A patch of protein surface that mixes exposed aromatic rings with acidic and basic side chains poses an awkward problem: a binder has to cover the greasy parts without stranding the charges beside them. The site here is such a patch, on an archaeal RelE/ParE family toxin from a type II toxin-antitoxin system, and the binder is a 91-residue minibinder.

Target sequence, possibly one domain of the protein: MFTVSIKRKAFRKLEELDERRRQLVREIIVLLKDDPVPFKRADVTKLAGYQDTYRIRVGQLRIVYSVSWKERKITIHYIGPREKAYE

Starting binder sequence: NLVEKMKRLLELVAQLDPRAKRMLADPVRSIESGELGDEGIRIVIRSMLRAADLDPADFEKDMKELFKAGKPDAFAQKVIEKVKEQIRKKQ

Predicted complex (target, then binder):
Amino acid sequence: MFTVSIKRKAFRKLEELDERRRQLVREIIVLLKDDPVPFKRADVTKLAGYQDTYRIRVGQLRIVYSVSWKERKITIHYIGPREKAYE
Amino acid sequence: NLVEKMKRLLELVAQLDPRAKRMLADPVRSIESGELGDEGIRIVIRSMLRAADLDPADFEKDMKELFKAGKPDAFAQKVIEKVKEQIRKKQ
Repeated sequence: MFTVSIKRKAFRKLEELDERRRQLVREIIVLLKDDPVPFKRADVTKLAGYQDTYRIRVGQLRIVYSVSWKERKITIHYIGPREKAYE
Repeated sequence: NLVEKMKRLLELVAQLDPRAKRMLADPVRSIESGELGDEGIRIVIRSMLRAADLDPADFEKDMKELFKAGKPDAFAQKVIEKVKEQIRKKQ
């Protein structure tokens, strides 16, 4: 399984979400631990210009994360609405 | 070898789901560079099986046995043959 870490700014956004949206994010995190690129089970986009970096869309929320295959680690960089910097 | 079989598997799976090439190219490259180890390689194979509409649970016993026996390329070849069957079913 992969370990997951969340950048401080993304963690603050997670805490600001209502409980329904927080639960959706938790479910995505559980999925990523077993399936780091789950394009058959979630709306995943590979971000051009970044190595091993993906975006998952859940309703109006976007989760941007990167995968270290060597360390088996996922880093969540962004949680929130549409973000131009990650388009 | 295993790397060649993983590359071939990605090309075959991409015939069933074109997103697979875009989504899995980076992890296959990491196998090529030696960065993944056995657990990571198995995770990538599970992703390829899912992309081919195959259930990884059906392969877990064979996968663990062949990796433990030092024969991951033989397991990858088994998966290649199954994906070829999936392609034939869709034609």

All structures and outcomes below are computed predictions, not measurements, and real binding may differ. Changes are always in the binder, and each variant is compared with the parent sequence, meaning the best design up to that point.

What happens when R42M and I43V are made in helix 3 of the starting binder?

Result: The pair is predicted to be beneficial and is carried forward. The smaller valine covers the same target residues as isoleucine, F2, P36 and W69, while position 42 has no lasting contact as either arginine or methionine. The contacts do not explain the gain.

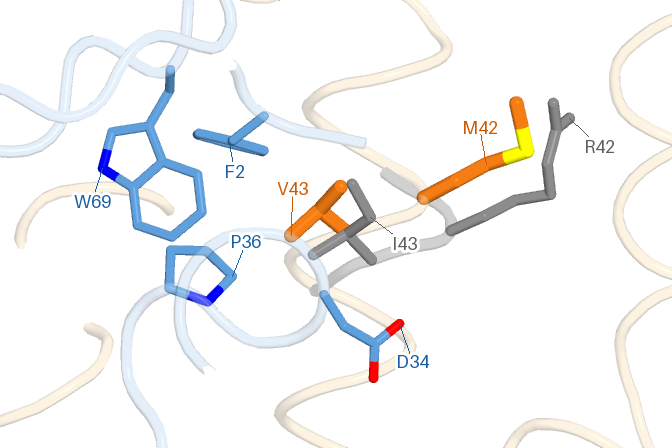
I43V and R42M are shown with target F2, D34, P36 and W69, with old side chains in gray, new ones in orange and target residues in blue. The close-ups each come from a single predicted structure, whose polar contacts are dashed; the text counts only contacts that most of the models share.

How does the binder fare with R22D and M23H in helix 2?

Result: This variant is inferior by the score. Position 22 only grazes target K46 either way. Binder M23 nestles among target V37, F39, V44, T45 and Y54; histidine adds a hydrogen bond to the target's V44 backbone but loses T45. A flexible, nonpolar chain may suit this largely hydrophobic patch better than a polar ring, although the charge reversal at 22 could also contribute.

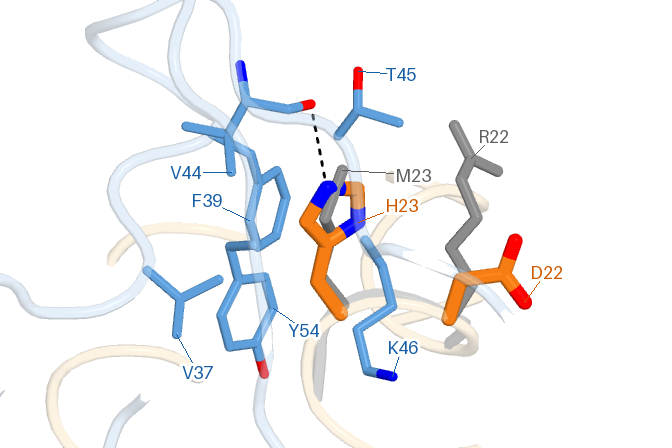
M23H and R22D are shown with target V37, F39, V44, T45, K46 and Y54.

What is the effect of V43K in helix 3 with D53Y in the following loop?

Result: The changes are expected to hurt badly. Lysine gives up valine's packing against target F2, P36 and W69, and tyrosine loses aspartate's salt bridge to target K40. The binder shifts position, and its R50 no longer pairs with target D34. A positive charge may be unwelcome among nonpolar residues close to target R72.

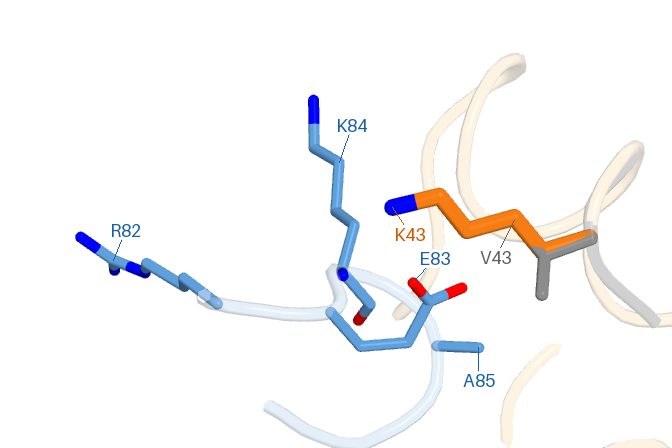
V43K is shown with target R82, E83, K84 and A85, the parent binder superimposed on the variant.

Do E39Q and A51D, both in helix 3, help or hurt?

Result: They are predicted to be deleterious. Glutamine still lies against target R72 but lacks glutamate's salt bridge to it. Aspartate at 51 gains a backbone hydrogen bond with target K40, yet sets a charge against the ring of target F39, where alanine's methyl group is probably the better match.

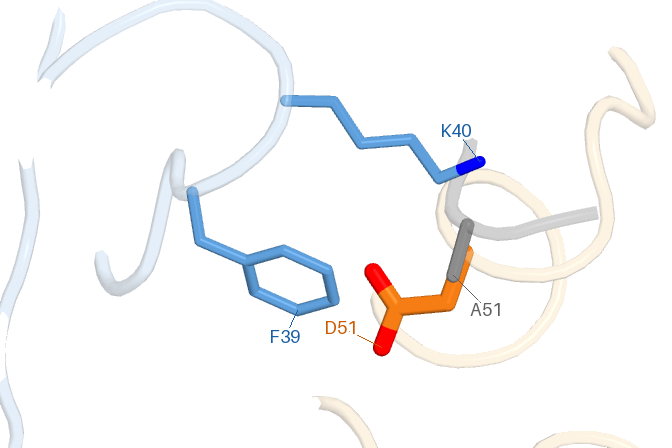
A51D is shown beside target F39 and K40.

What follows from pairing the loop change E35W with R50Q in helix 3?

Result: By the score, this variant is far inferior. Tryptophan rests against target K70, which glutamate hardly reaches. Glutamine, however, loses arginine's salt bridges to target D34 and D35 and only brushes the surface. Losing those interactions with little in return is a plausible cause.

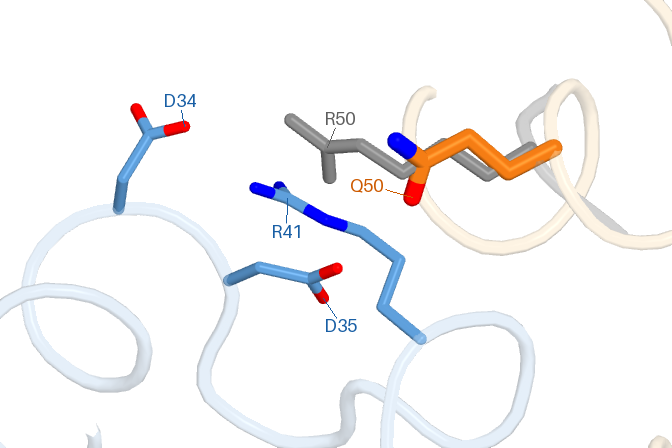
R50Q is shown with target D34, D35 and R41.

How do V43L and R50W in helix 3 compare with the parent sequence?

Result: Together they are expected to help, and both are kept. Leucine holds on to target F2 and W69 and trades P36 for R72. Tryptophan gives up arginine's salt bridges but lies against target D35 and R41, removing a positive charge from beside the latter. Binder R46 now pairs with target D34. Broad packing and less repulsion may make up for the lost bridges, though neither change is tested alone.

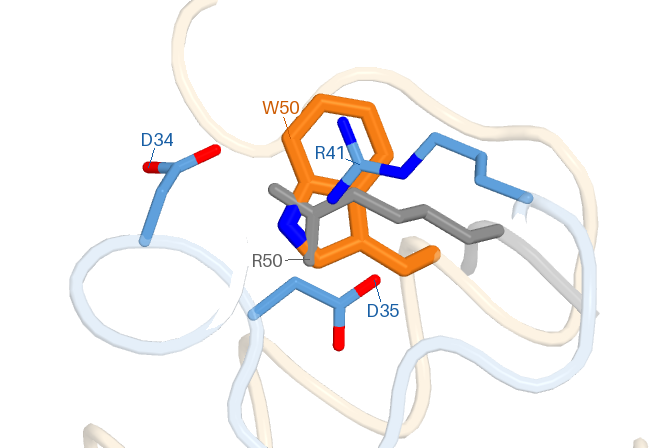
R50W is shown with target D34, D35 and R41.

What do two threonines in helix 2, A20T and D26T, do?

Result: The prediction is that they are deleterious. Position 20 stays at the fringe of target F39. Binder D26 forms a salt bridge with target K46, touches Q51 and hydrogen bonds to the D52 backbone, whereas threonine offers only a hydrogen bond to D52. Aspartate's interactions seem to be worth the nearby negative charge of target D52.

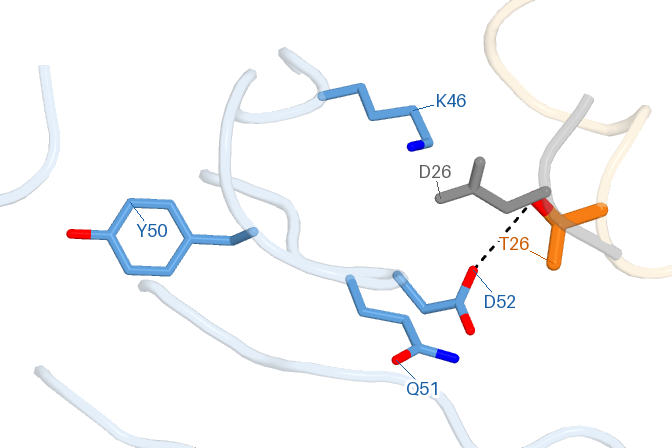
D26T is shown with target K46, Y50, Q51 and D52.

What comes of L43D in helix 3 together with the loop change D53N?

Result: The variant is superior by the score and becomes the parent sequence. Aspartate keeps leucine's contacts with target F2, W69 and R72 and adds a salt bridge to R72, suggesting that an acid can fit at the edge of this aromatic patch. The gain comes despite two lost salt bridges, from binder position 53 to target K40 and from binder R46 to target D34.

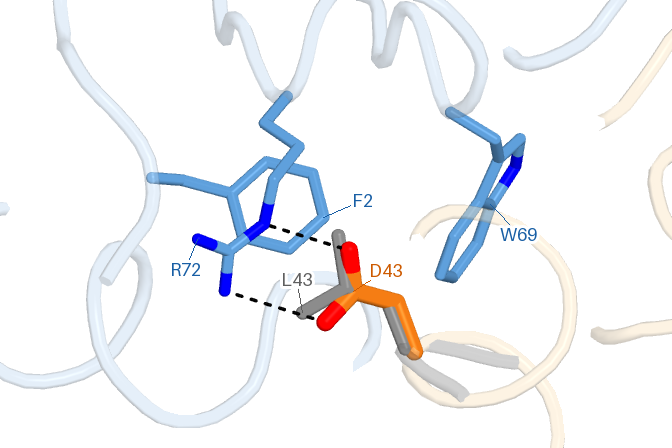
L43D is shown with target F2, W69 and R72.

How does the design respond to P27R in helix 2 and R46Q in helix 3?

Result: This pair is predicted to be strongly deleterious. Arginine touches target W69 as proline does, and glutamine removes a like charge near target R72, so little looks amiss locally. Elsewhere, binder M23 loses its packing and backbone hydrogen bond with target Y54. Proline's rigid ring may help to seat helix 2.

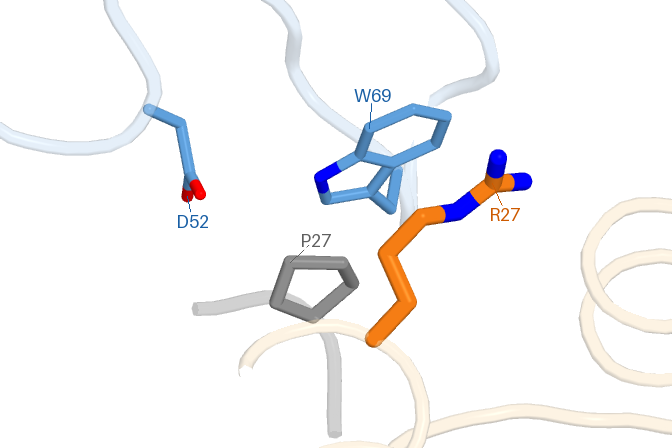
P27R is shown beside target D52 and W69.

What if helix 2 takes two hydrophobic changes, R19M and D26I?

Result: They are expected to hurt greatly, and the binder cannot be placed reliably on the target. In the parent sequence, R19 lies against target F39 and hydrogen bonds to its backbone, while D26 pairs with target K46. Neither new side chain can reproduce those polar links, which may account for the drop.

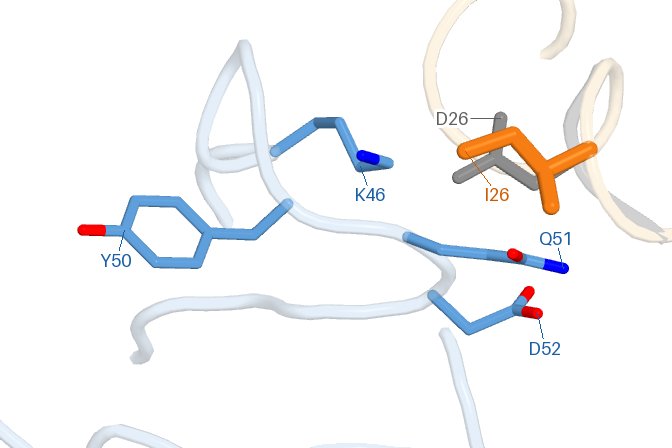
D26I is overlaid on the parent complex near target K46, Y50, Q51 and D52.

Where does a variant with L24A in helix 2 and D43K in helix 3 rank?

Result: It is much inferior by the score, with no dependable bound arrangement. Alanine shortens a side chain that meets target V37, and lysine reverses the charge that pairs with target R72. Repulsion is a reasonable inference, consistent with V43K, although lysine comes with a second change both times.

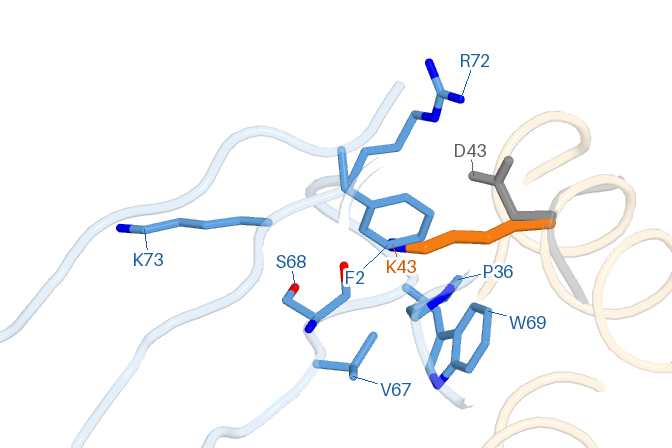
D43K is overlaid on the parent complex near target F2, P36, W69 and R72.

What is the outcome of the loop change E35H with S47R in helix 3?

Result: The combination is expected to hurt. Position 35 remains marginal at target K70. Arginine packs against target D35, P36 and W69, which serine only skims, and forms a salt bridge with D35. Meanwhile binder W50 loses target D35 and R41, so the two large side chains may be competing for one surface.

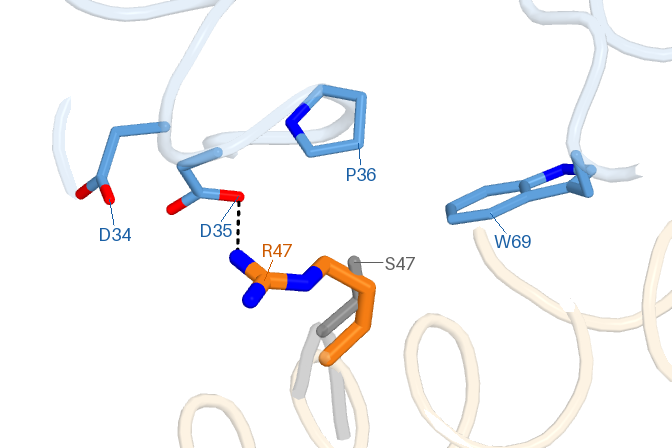
S47R is shown with target D34, D35, P36 and W69.

How do D26A in helix 2 and A51L in helix 3 affect the design?

Result: They are predicted to be highly deleterious, leaving the binder's placement uncertain. Alanine at 26 removes the carboxylate that engages target K46 and the D52 backbone. Leucine at 51 may be too bulky for the spot where alanine meets target F39. Either change could be responsible.

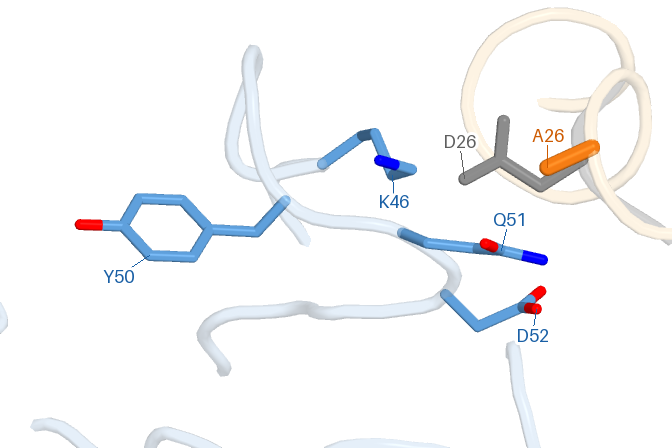
D26A is overlaid on the parent complex near target K46, Y50, Q51 and D52.

What about the neighboring helix 3 changes D43A and V44M?

Result: The score places this variant far below the parent sequence. Alanine still touches target F2 and W69 but loses R72 and its salt bridge, while methionine meets W69 as valine does. Further away, binder D26 loses its contacts with target Q51 and D52. The cost may thus be spread over both helices.

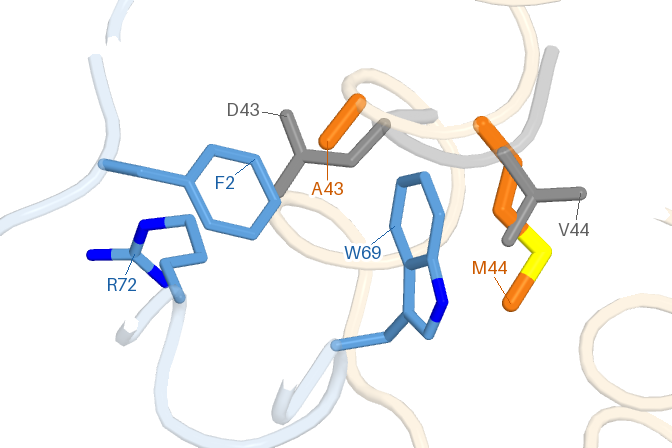
D43A and V44M are shown with target F2, W69 and R72.

What happens with P27K in helix 2 and the loop change N53D?

Result: These changes are expected to hurt severely. Aspartate restores the salt bridge to target K40, but lysine loses proline's contact with target W69. The binder moves, and its M23 parts from target T45 and Y54. The resemblance to the P27R variant supports a positioning role for proline.

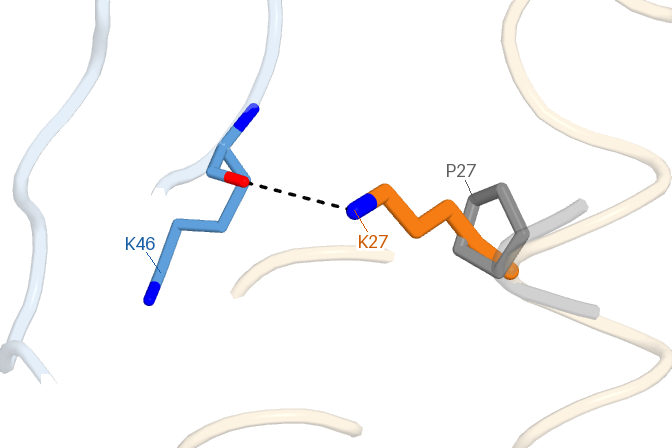
P27K is shown with target K46, the parent binder superimposed on the variant.

How does helix 3 take W50R and A51G?

Result: The variant is far inferior by the score, and no trustworthy complex emerges. It removes the tryptophan that covers target D35 and R41 and the methyl group that meets target F39. Earlier designs dock with arginine at 50, so glycine, which tends to loosen helices, may share the blame.

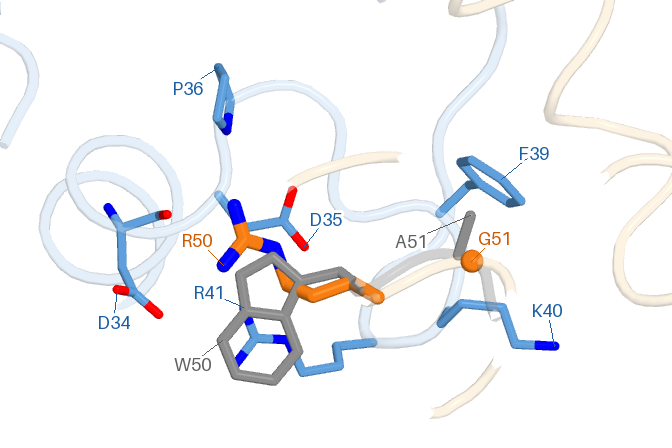
W50R and A51G are overlaid on the parent complex near target D34, D35, F39 and R41.

What do R19V and P27N do in helix 2?

Result: A strongly deleterious effect is predicted, and the binding geometry is unresolved. Valine cannot supply arginine's hydrogen bond to the target F39 backbone, and asparagine puts a polar group in place of the proline ring that meets target W69. Both losses may matter.

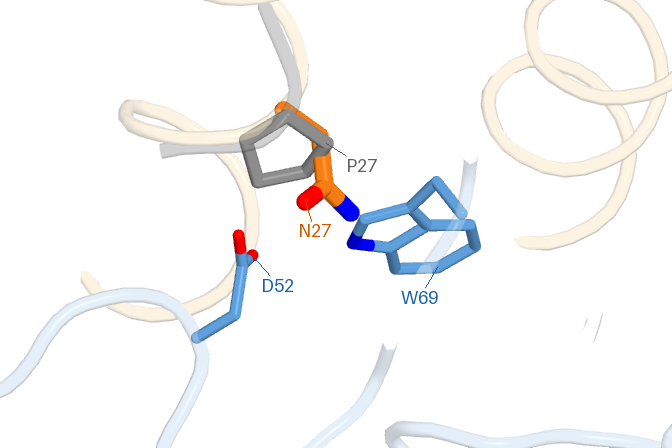
P27N is overlaid on the parent complex near target D52 and W69.

The best design overall is the variant that introduces L43D and D53N. Relative to the start it carries R42M, I43D, R50W and D53N. It is far superior to the start by the score, and its interface is predicted with confidence.

Final binder sequence: NLVEKMKRLLELVAQLDPRAKRMLADPVRSIESGELGDEGIMDVIRSMLWAANLDPADFEKDMKELFKAGKPDAFAQKVIEKVKEQIRKKQ

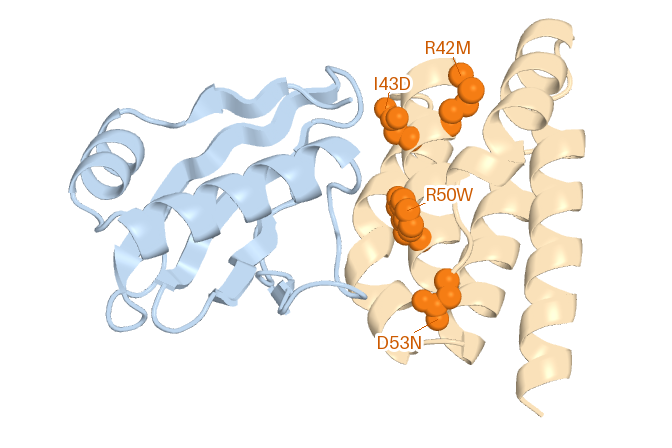
The whole final complex is shown with the target in pale blue, the binder in pale orange and side chains that differ from the start as orange spheres.

Against this target, the predictions favor a nonpolar center bordered by well-placed polar groups. On binder helix 2, that means a flexible hydrophobic M23 for the patch around target F39 and Y54, L24 against target V37, and P27 against target W69. Flanking them, binder R19 bonds to the target F39 backbone, while binder D17 and D26 pair with target K40 and K46, respectively. On helix 3, the favored residues are an aspartate at 43 beside target R72, a broad aromatic at 50 over target D35 and R41, and a small alanine at 51 against target F39. Binder L36 and V44 add nonpolar cover for target W69, and a salt bridge from position 53 appears dispensable.

The predictions disfavor lysine at binder position 43, a polar ring at 23, arginine at 47 alongside W50, and the tested replacements of R19, D26, P27 and A51. Because the changes come in pairs, each of these preferences is an inference. A new salt bridge or hydrogen bond is not enough by itself: the favored designs also keep binder M23 and D26 in their places on the target.